Mutational analysis of a nanobody designed against elongation factor 1-beta

The target was elongation factor 1-beta from Halobacterium salinarum, and the site was a patch of strands and adjoining loops.

Target sequence: MSKVAAVLKVMPDSPDIDLDGLEADLSESLPDGAEINGTDTEEVAFGLTALLTTVIVPDDSGGTEAVEDAFGAVDDVESVSVEEVGRL

Starting nanobody (VHH) sequence: EVQLVESGGGLVKPGGSLRLSCAASGFSFIILAMAWFRQAPGKEREFVSAIYGNGSTKYVDSVKGRFTISRDNAKNSLYLQMNSLRAEDTAVYYCAAALLPLSTRRIQVYWGQGTLVTVSS

The predicted pose of the binder on its target:
Amino acid sequence: MSKVAAVLKVMPDSPDIDLDGLEADLSESLPDGAEINGTDTEEVAFGLTALLTTVIVPDDSGGTEAVEDAFGAVDDVESVSVEEVGRL
Amino acid sequence: EVQLVESGGGLVKPGGSLRLSCAASGFSFIILAMAWFRQAPGKEREFVSAIYGNGSTKYVDSVKGRFTISRDNAKNSLYLQMNSLRAEDTAVYYCAAALLPLSTRRIQVYWGQGTLVTVSS
């Protein structure tokens, strides 16, 4: 059973964003076969807080690219970046 | 290499106005937020104002109604319009930015070297 885990850092476009609502929107945006395995927050700068999402995707799906694209299209998202990637 | 360069500081009488500028240059990056801080002699650096990707702004209470932050995305430039200046606004003003450089893909905070504002008779 081959899967890839990645930690994606999702930056909102303001400090006033409802992070629980953003997490829900990210979950709904997931492509088939991908799942969120956990979330965390990280203070970045100037009151901005990142959502750190651990996603799991099938190894044969070309990695995390589809999830990155889906997350980047969600409202209130300013950027998405990959912090870590690893095989399970 | 990313650089922030401030300009527009100077000597002004109480009640006067100044407009500070900050230009961001370097390799390709995404601007997550930009901010102004200031440091008066013998004091810690303090937050003044910030502007975010959706255009929203924040201000420290002591400058509300007197200072206006703005940004020109086409020029990667940040501005601070300072009106009704007082002696206690005397400080070195620093531009700061939370950037995501496309080359490193690591979010970092960058600081300028500062521009001096002196409010005195």

The site comprised target residues K9, M11, V44, A45, L48, E78, S79 and S81 in strands, and D13, S14, P15, D16, F46 and G47 in loops. Numbering ran sequentially along each chain, without an antibody scheme. All structures and effects on binding reported here came from computation, not experiment.

In the starting model, target F46 was surrounded by binder residues A33 and A35 (CDR1), F37 (framework), Y52 (CDR2), and A96, A98 and V109 (CDR3). Binder G53 and N54 formed backbone hydrogen bonds with target D13, and binder K58 formed a salt bridge with target D16. Binder L32 and I107 rested against target M11.

Under A33I and A98I, predicted affinity for the target fell far below that of the starting design. Both alanines had contacted target F46, and with isoleucines in their place the binder could not be positioned reliably. The branched side chains may have crowded the space for the aromatic ring, although their separate effects were unresolved. The starting design was retained.

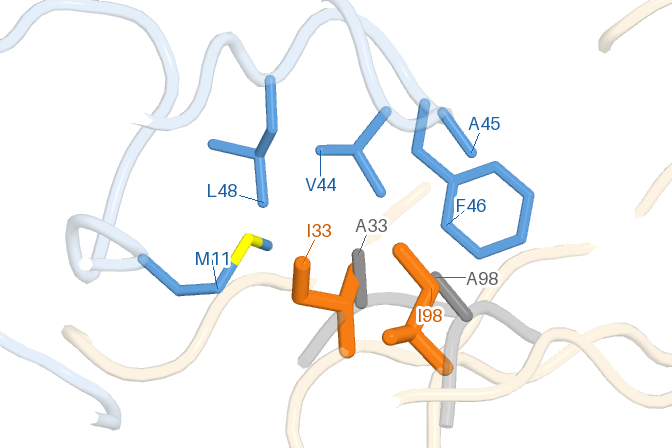
A33I and A98I with target M11, V44, A45, F46 and L48; in close-ups, old side chains are gray, new ones orange and target residues blue. The close-ups each come from a single predicted structure, whose polar contacts are dashed; the text counts only contacts that most of the models share.

The R105N variant was predicted to engage the target more strongly than the starting design did. In CDR3, R105 had made no lasting contact, whereas N105 lay against target S81. A short, neutral amide plausibly suited this small polar residue better than a long, charged side chain did. This became the best design so far.

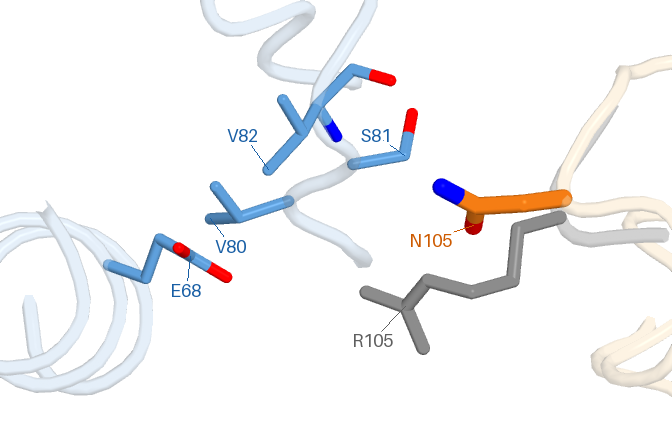
R105N with target E68, V80, S81 and V82.

Carrying G53H and K58N, the modelled complex appeared far less stable than the best design so far. H53 kept the backbone bond to target D13 and added hydrogen bonds to target D13 and E78. However, binder N54 exchanged its backbone bond with target D13 for a bond to target S14, and binder L32 left target M11. N58 lost the salt bridge to target D16 and only grazed target P15. The new bonds apparently did not offset these losses, and neither mutation was kept.

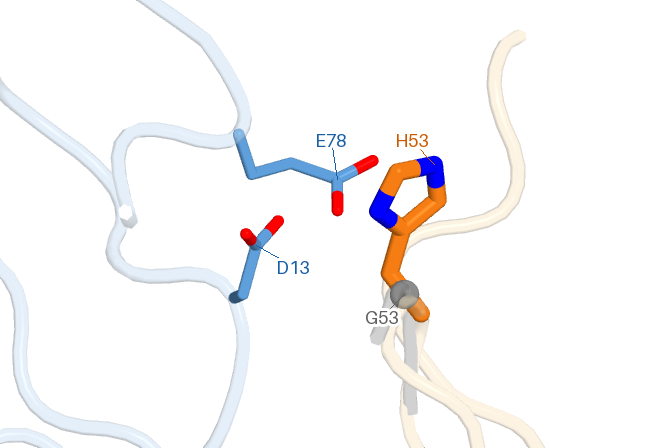
G53H with target D13 and E78.

If tested, N105Y would be expected to come out about level with the best design so far. The tyrosine only brushed target S81, against which the asparagine had rested. Close contact there therefore seemed dispensable, and the earlier gain may have owed something to removing the arginine. N105 stayed in place.

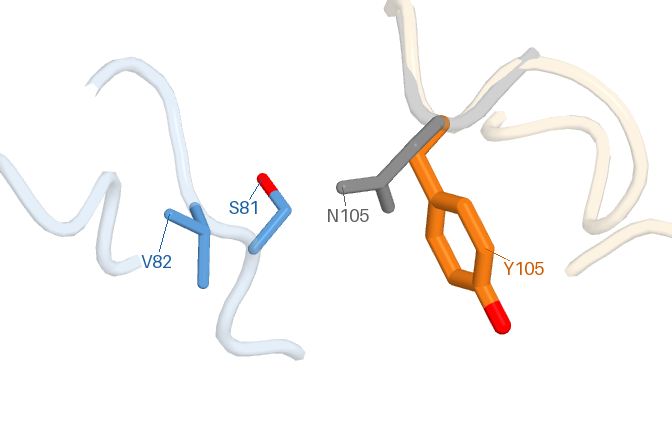
N105Y with target S81 and V82.

Under G53H with N105Y, computed affinity dropped sharply, and the pair was discarded. H53 hydrogen-bonded to target D13 and E78, but neither it nor binder N54 retained a backbone bond to target D13. Binder R106 gained a salt bridge to target E83 while approaching the like-charged target K9. Because N105Y alone had been neutral, G53H was the likely cause, perhaps because glycine allowed the close pairing of the backbones.

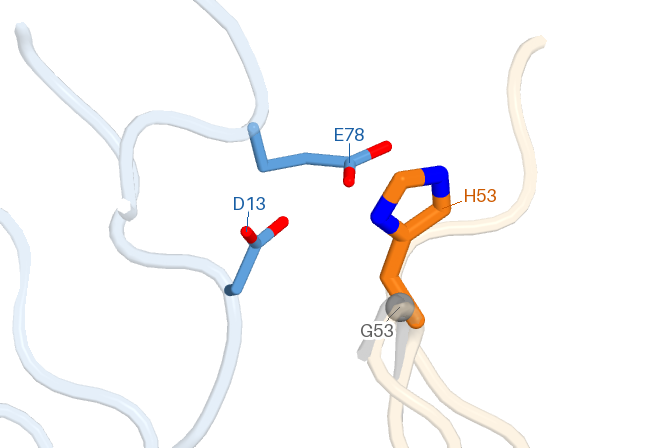
G53H beside target residues D13 and E78.

The variant with Y52V and I107F was predicted to bind far more weakly than the best design so far. Y52 had contacted target S14, P15, F46 and L48 and hydrogen-bonded to the F46 backbone, while I107 had covered target M11 and V44. No dependable binding geometry emerged. Valine was probably too short to replace the tyrosine, but I107F may also have contributed, and both were dropped.

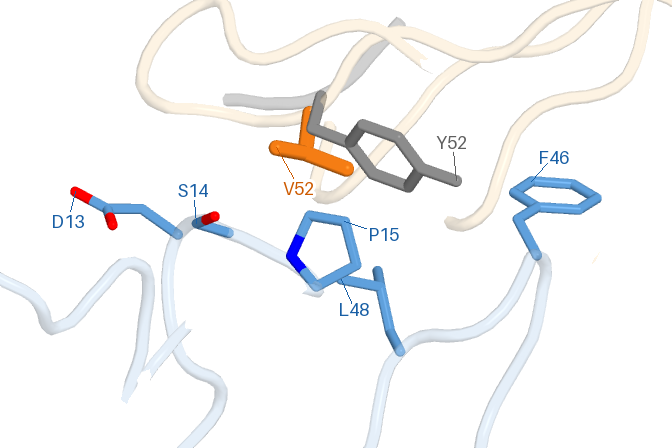
Y52V with target D13, S14, P15, F46 and L48.

With L32Y and A98Y, the modelled complex appeared much less stable than the best design so far, and the design was set aside. L32 had lain against target M11 and E78, and A98 against target F46. Placement of the binder became uncertain, so crowding by the larger aromatic rings could only be suspected.

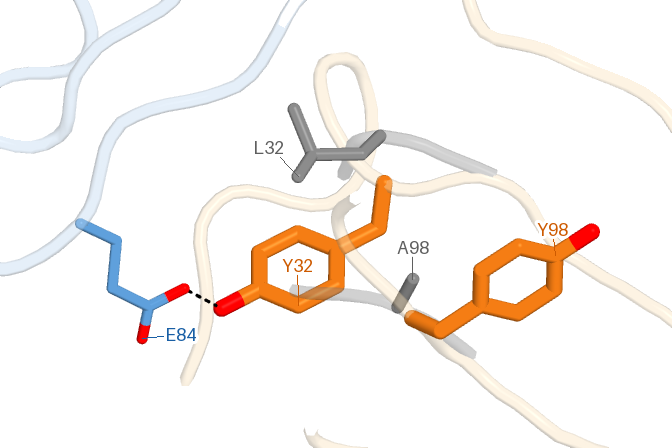
L32Y and A98Y with target E84, the old binder superimposed on the new pose.

A design with A35L and G53H was predicted to finish far behind the best design so far. A35 had lined the pocket around target F46, and G53 had paired with the backbone of target D13. The new complex was too uncertain to interpret. Since G53H was already suspect, the cost of A35L itself remained unknown, and neither was carried forward.

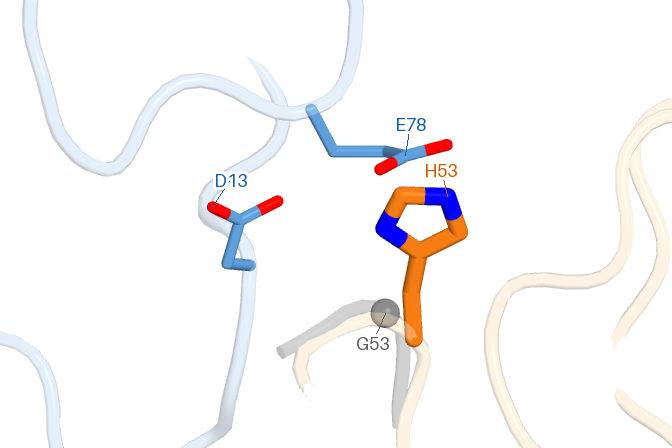
G53H shown against target D13 and E78.

Under A33I and G53N, predicted affinity fell steeply. These mutations enlarged the small residues that had met target F46 and D13, respectively, and the model gave no trustworthy arrangement of the two proteins. Lack of room at either position could have explained the result. Both mutations were rejected.

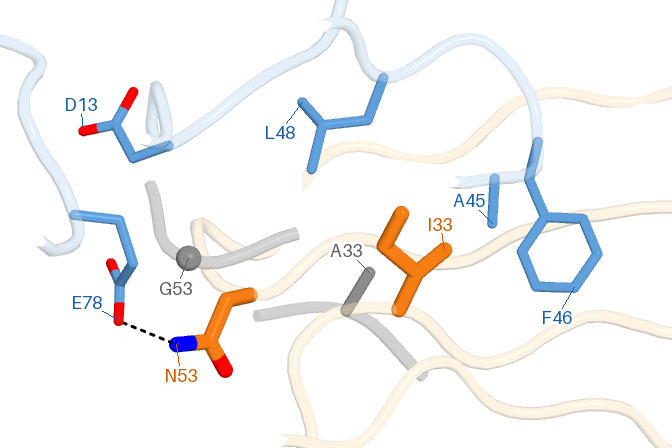
A33I and G53N with target D13, A45, F46, L48 and E78.

The I30T variant was computed to engage the target less strongly than the best design so far and was not kept. In CDR1, I30 had lightly touched target E78 and S79, while T30 grazed only E78. Binder L32 also lost contact with target M11, and binder I107 with target V44. The isoleucine may therefore have acted indirectly, by helping to seat the hydrophobic part of the interface.

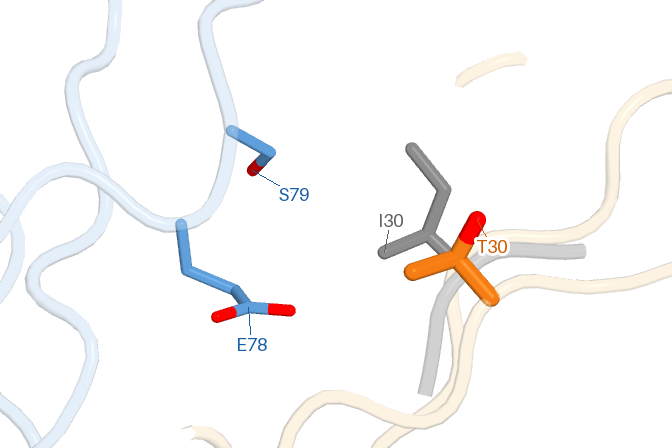
I30T with target E78 and S79.

Carrying L32Y alone, the modelled complex appeared far less stable than the best design so far. The leucine had fitted against target M11 and E78, whereas the tyrosine variant had no well-defined placement, possibly because the rigid ring did not fit there. This mutation was enough to account for the earlier result with A98Y, leaving that substitution unjudged. L32 was retained.

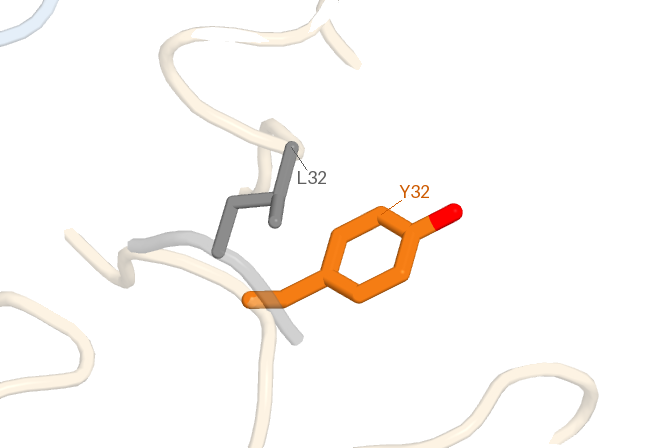
L32Y, with the old binder superimposed on the new pose and no target residue near enough to draw.

If tested, Y52R with A96F would be expected to trail the best design so far by a wide margin. Both original residues had enclosed target F46, and no reliable contacts could be assigned to their replacements. Arginine put a charge where an aromatic ring had been, and phenylalanine may have filled space needed by the target's own ring. Neither was adopted.

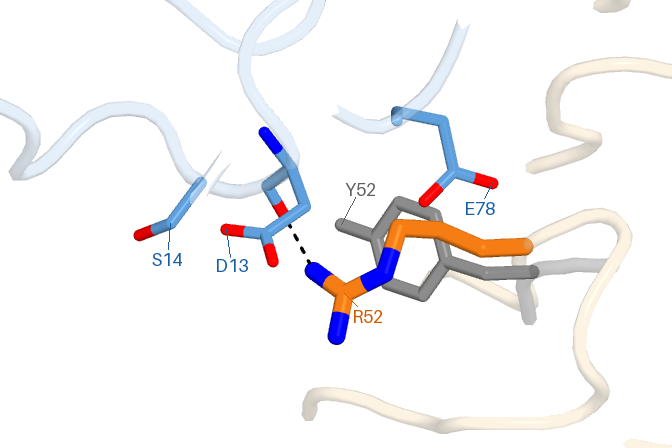
Y52R with target D13, S14 and E78, the old binder superimposed on the new pose.

Under Y52F, predicted affinity went down. The ring still contacted target S14, P15, F46 and L48, but without the hydroxyl the hydrogen bond to the F46 backbone disappeared. Binder A98 and V109 also lost contact with target F46, and binder I107 traded target V44 for K9. The hydroxyl probably helped hold the target loop in its pocket, and Y52 was kept.

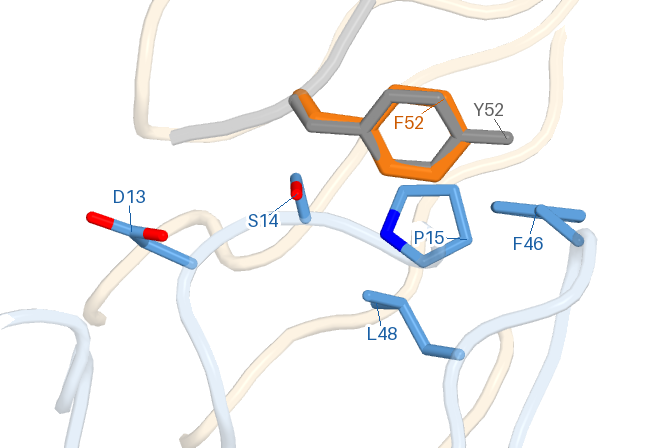
Y52F with target D13, S14, P15, F46 and L48.

The variant combining Y52F and N105G was predicted to bind less strongly than the best design so far and was discarded. F52 again lacked the hydrogen bond to target F46, and G105 made only marginal contact with target S81. The outcome resembled that of Y52F alone, so it revealed little about the glycine.

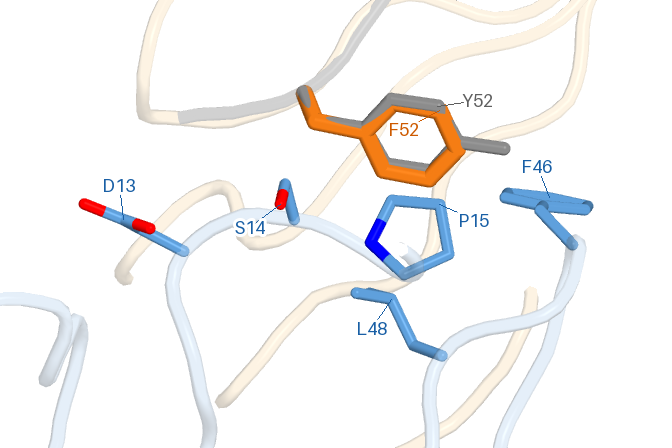
Y52F among target residues D13, S14, P15, F46 and L48.

Carrying K58R and A98L, the modelled complex appeared more stable than the best design so far. R58 preserved the contact with target P15 and the salt bridge to target D16. Where A98 had reached only target F46, L98 also reached target V44 and A45, although binder I107 gave up its contact with V44. Wider hydrophobic coverage was a plausible source of the gain, but the mutations were not tested separately. Both were carried forward.

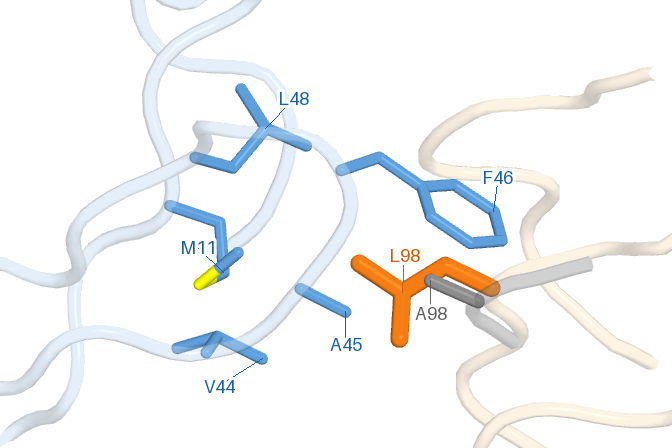
A98L with target M11, V44, A45, F46 and L48.

A design with P101I and N105G was predicted to come out slightly ahead of the best design so far, and replaced it. Neither residue at CDR3 position 101 made a persistent target contact. N105 had by then only skimmed target S81 and V82, and G105 skimmed S81 alone, while binder I107 gained contact with target K9. The contacts at the mutated positions did not explain the small gain.

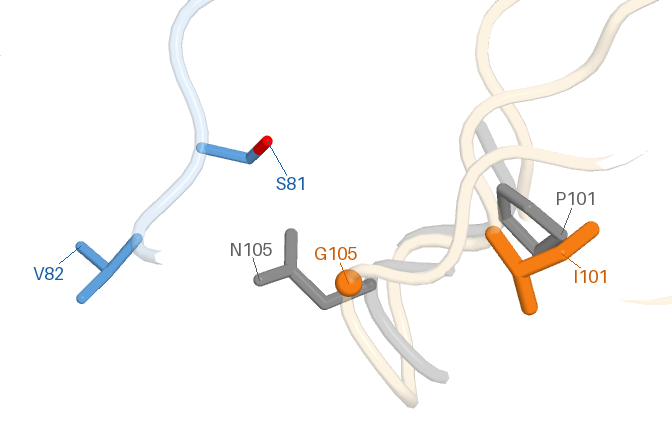
P101I and N105G with target S81 and V82.

Under R58E and S103D, computed affinity decreased. E58 lost the contact with target P15 and replaced the salt bridge to target D16 with a close approach of negative charges. Binder position 103 did not engage the target before or after. Repulsion at position 58 was thus the likelier explanation, though it was not isolated, and the pair was dropped.

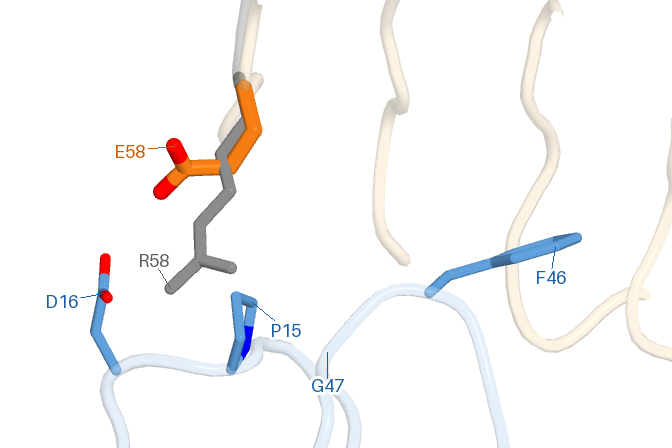
R58E with target P15, D16, F46 and G47.

The L98V variant was predicted to engage the target less strongly than the best design so far. The shorter valine touched target F46 but no longer reached target V44 or A45, and binder Y52 lost its packing against F46. This single mutation suggested that the reach of leucine mattered, and L98 was retained.

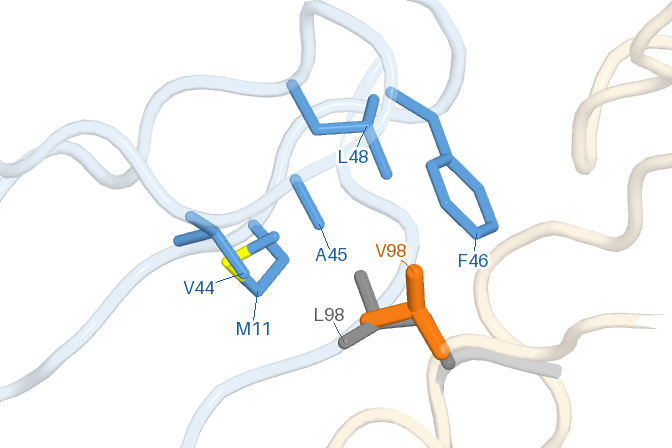
L98V with target M11, V44, A45, F46 and L48.

With S103E and R106E, the modelled complex appeared about as stable as the best design so far. Neither CDR3 position held a consistent target contact in either design, which probably explained why even a charge reversal was tolerated. Binder I107 lost its contact with target K9 at no evident cost. The mutations were not adopted.

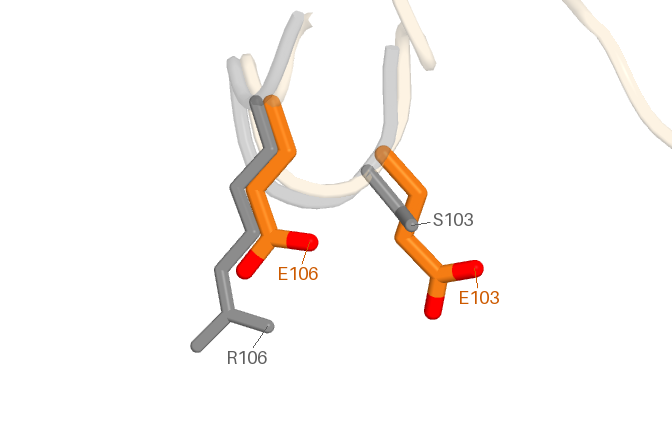
S103E and R106E, with no target residue near enough to draw.

The best design overall carried K58R, A98L, P101I and R105G, the last by way of N105. It was predicted to bind far better than the starting design, and its interface was modelled with confidence.

Final sequence: EVQLVESGGGLVKPGGSLRLSCAASGFSFIILAMAWFRQAPGKEREFVSAIYGNGSTRYVDSVKGRFTISRDNAKNSLYLQMNSLRAEDTAVYYCAALLLILSTGRIQVYWGQGTLVTVSS

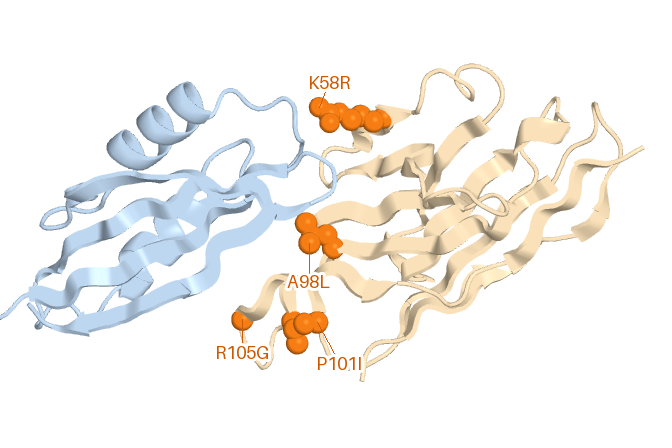
The whole final complex, with the target in pale blue, the binder in pale orange and side chains that differ from the start as orange spheres.

Taken together, the predictions favored a binder that enclosed target F46 in a hydrophobic pocket formed by A35, F37, Y52, A96, L98 and V109. Tyrosine was preferred at binder position 52, offering both a ring and a hydrogen bond to the target backbone, and leucine at 98 extended the contact to target V44 and A45. Around this pocket, the predictions favored binder G53 and N54 for backbone pairing with target D13, and a positive side chain at 58 opposite target D16. The best design also kept the aliphatic L32 and I107 against target M11, with I30 in an apparent supporting role. Binder position 105 accepted neutral residues of varied size, and 103 and 106 tolerated glutamate.

The predictions argued against tyrosine at binder position 32, threonine at 30, loss of the hydroxyl at 52, and shortening L98 to valine. They also disfavored designs with larger residues at 33, 35, 53 or 96, or without the positive charge at 58, although that evidence came from paired mutations.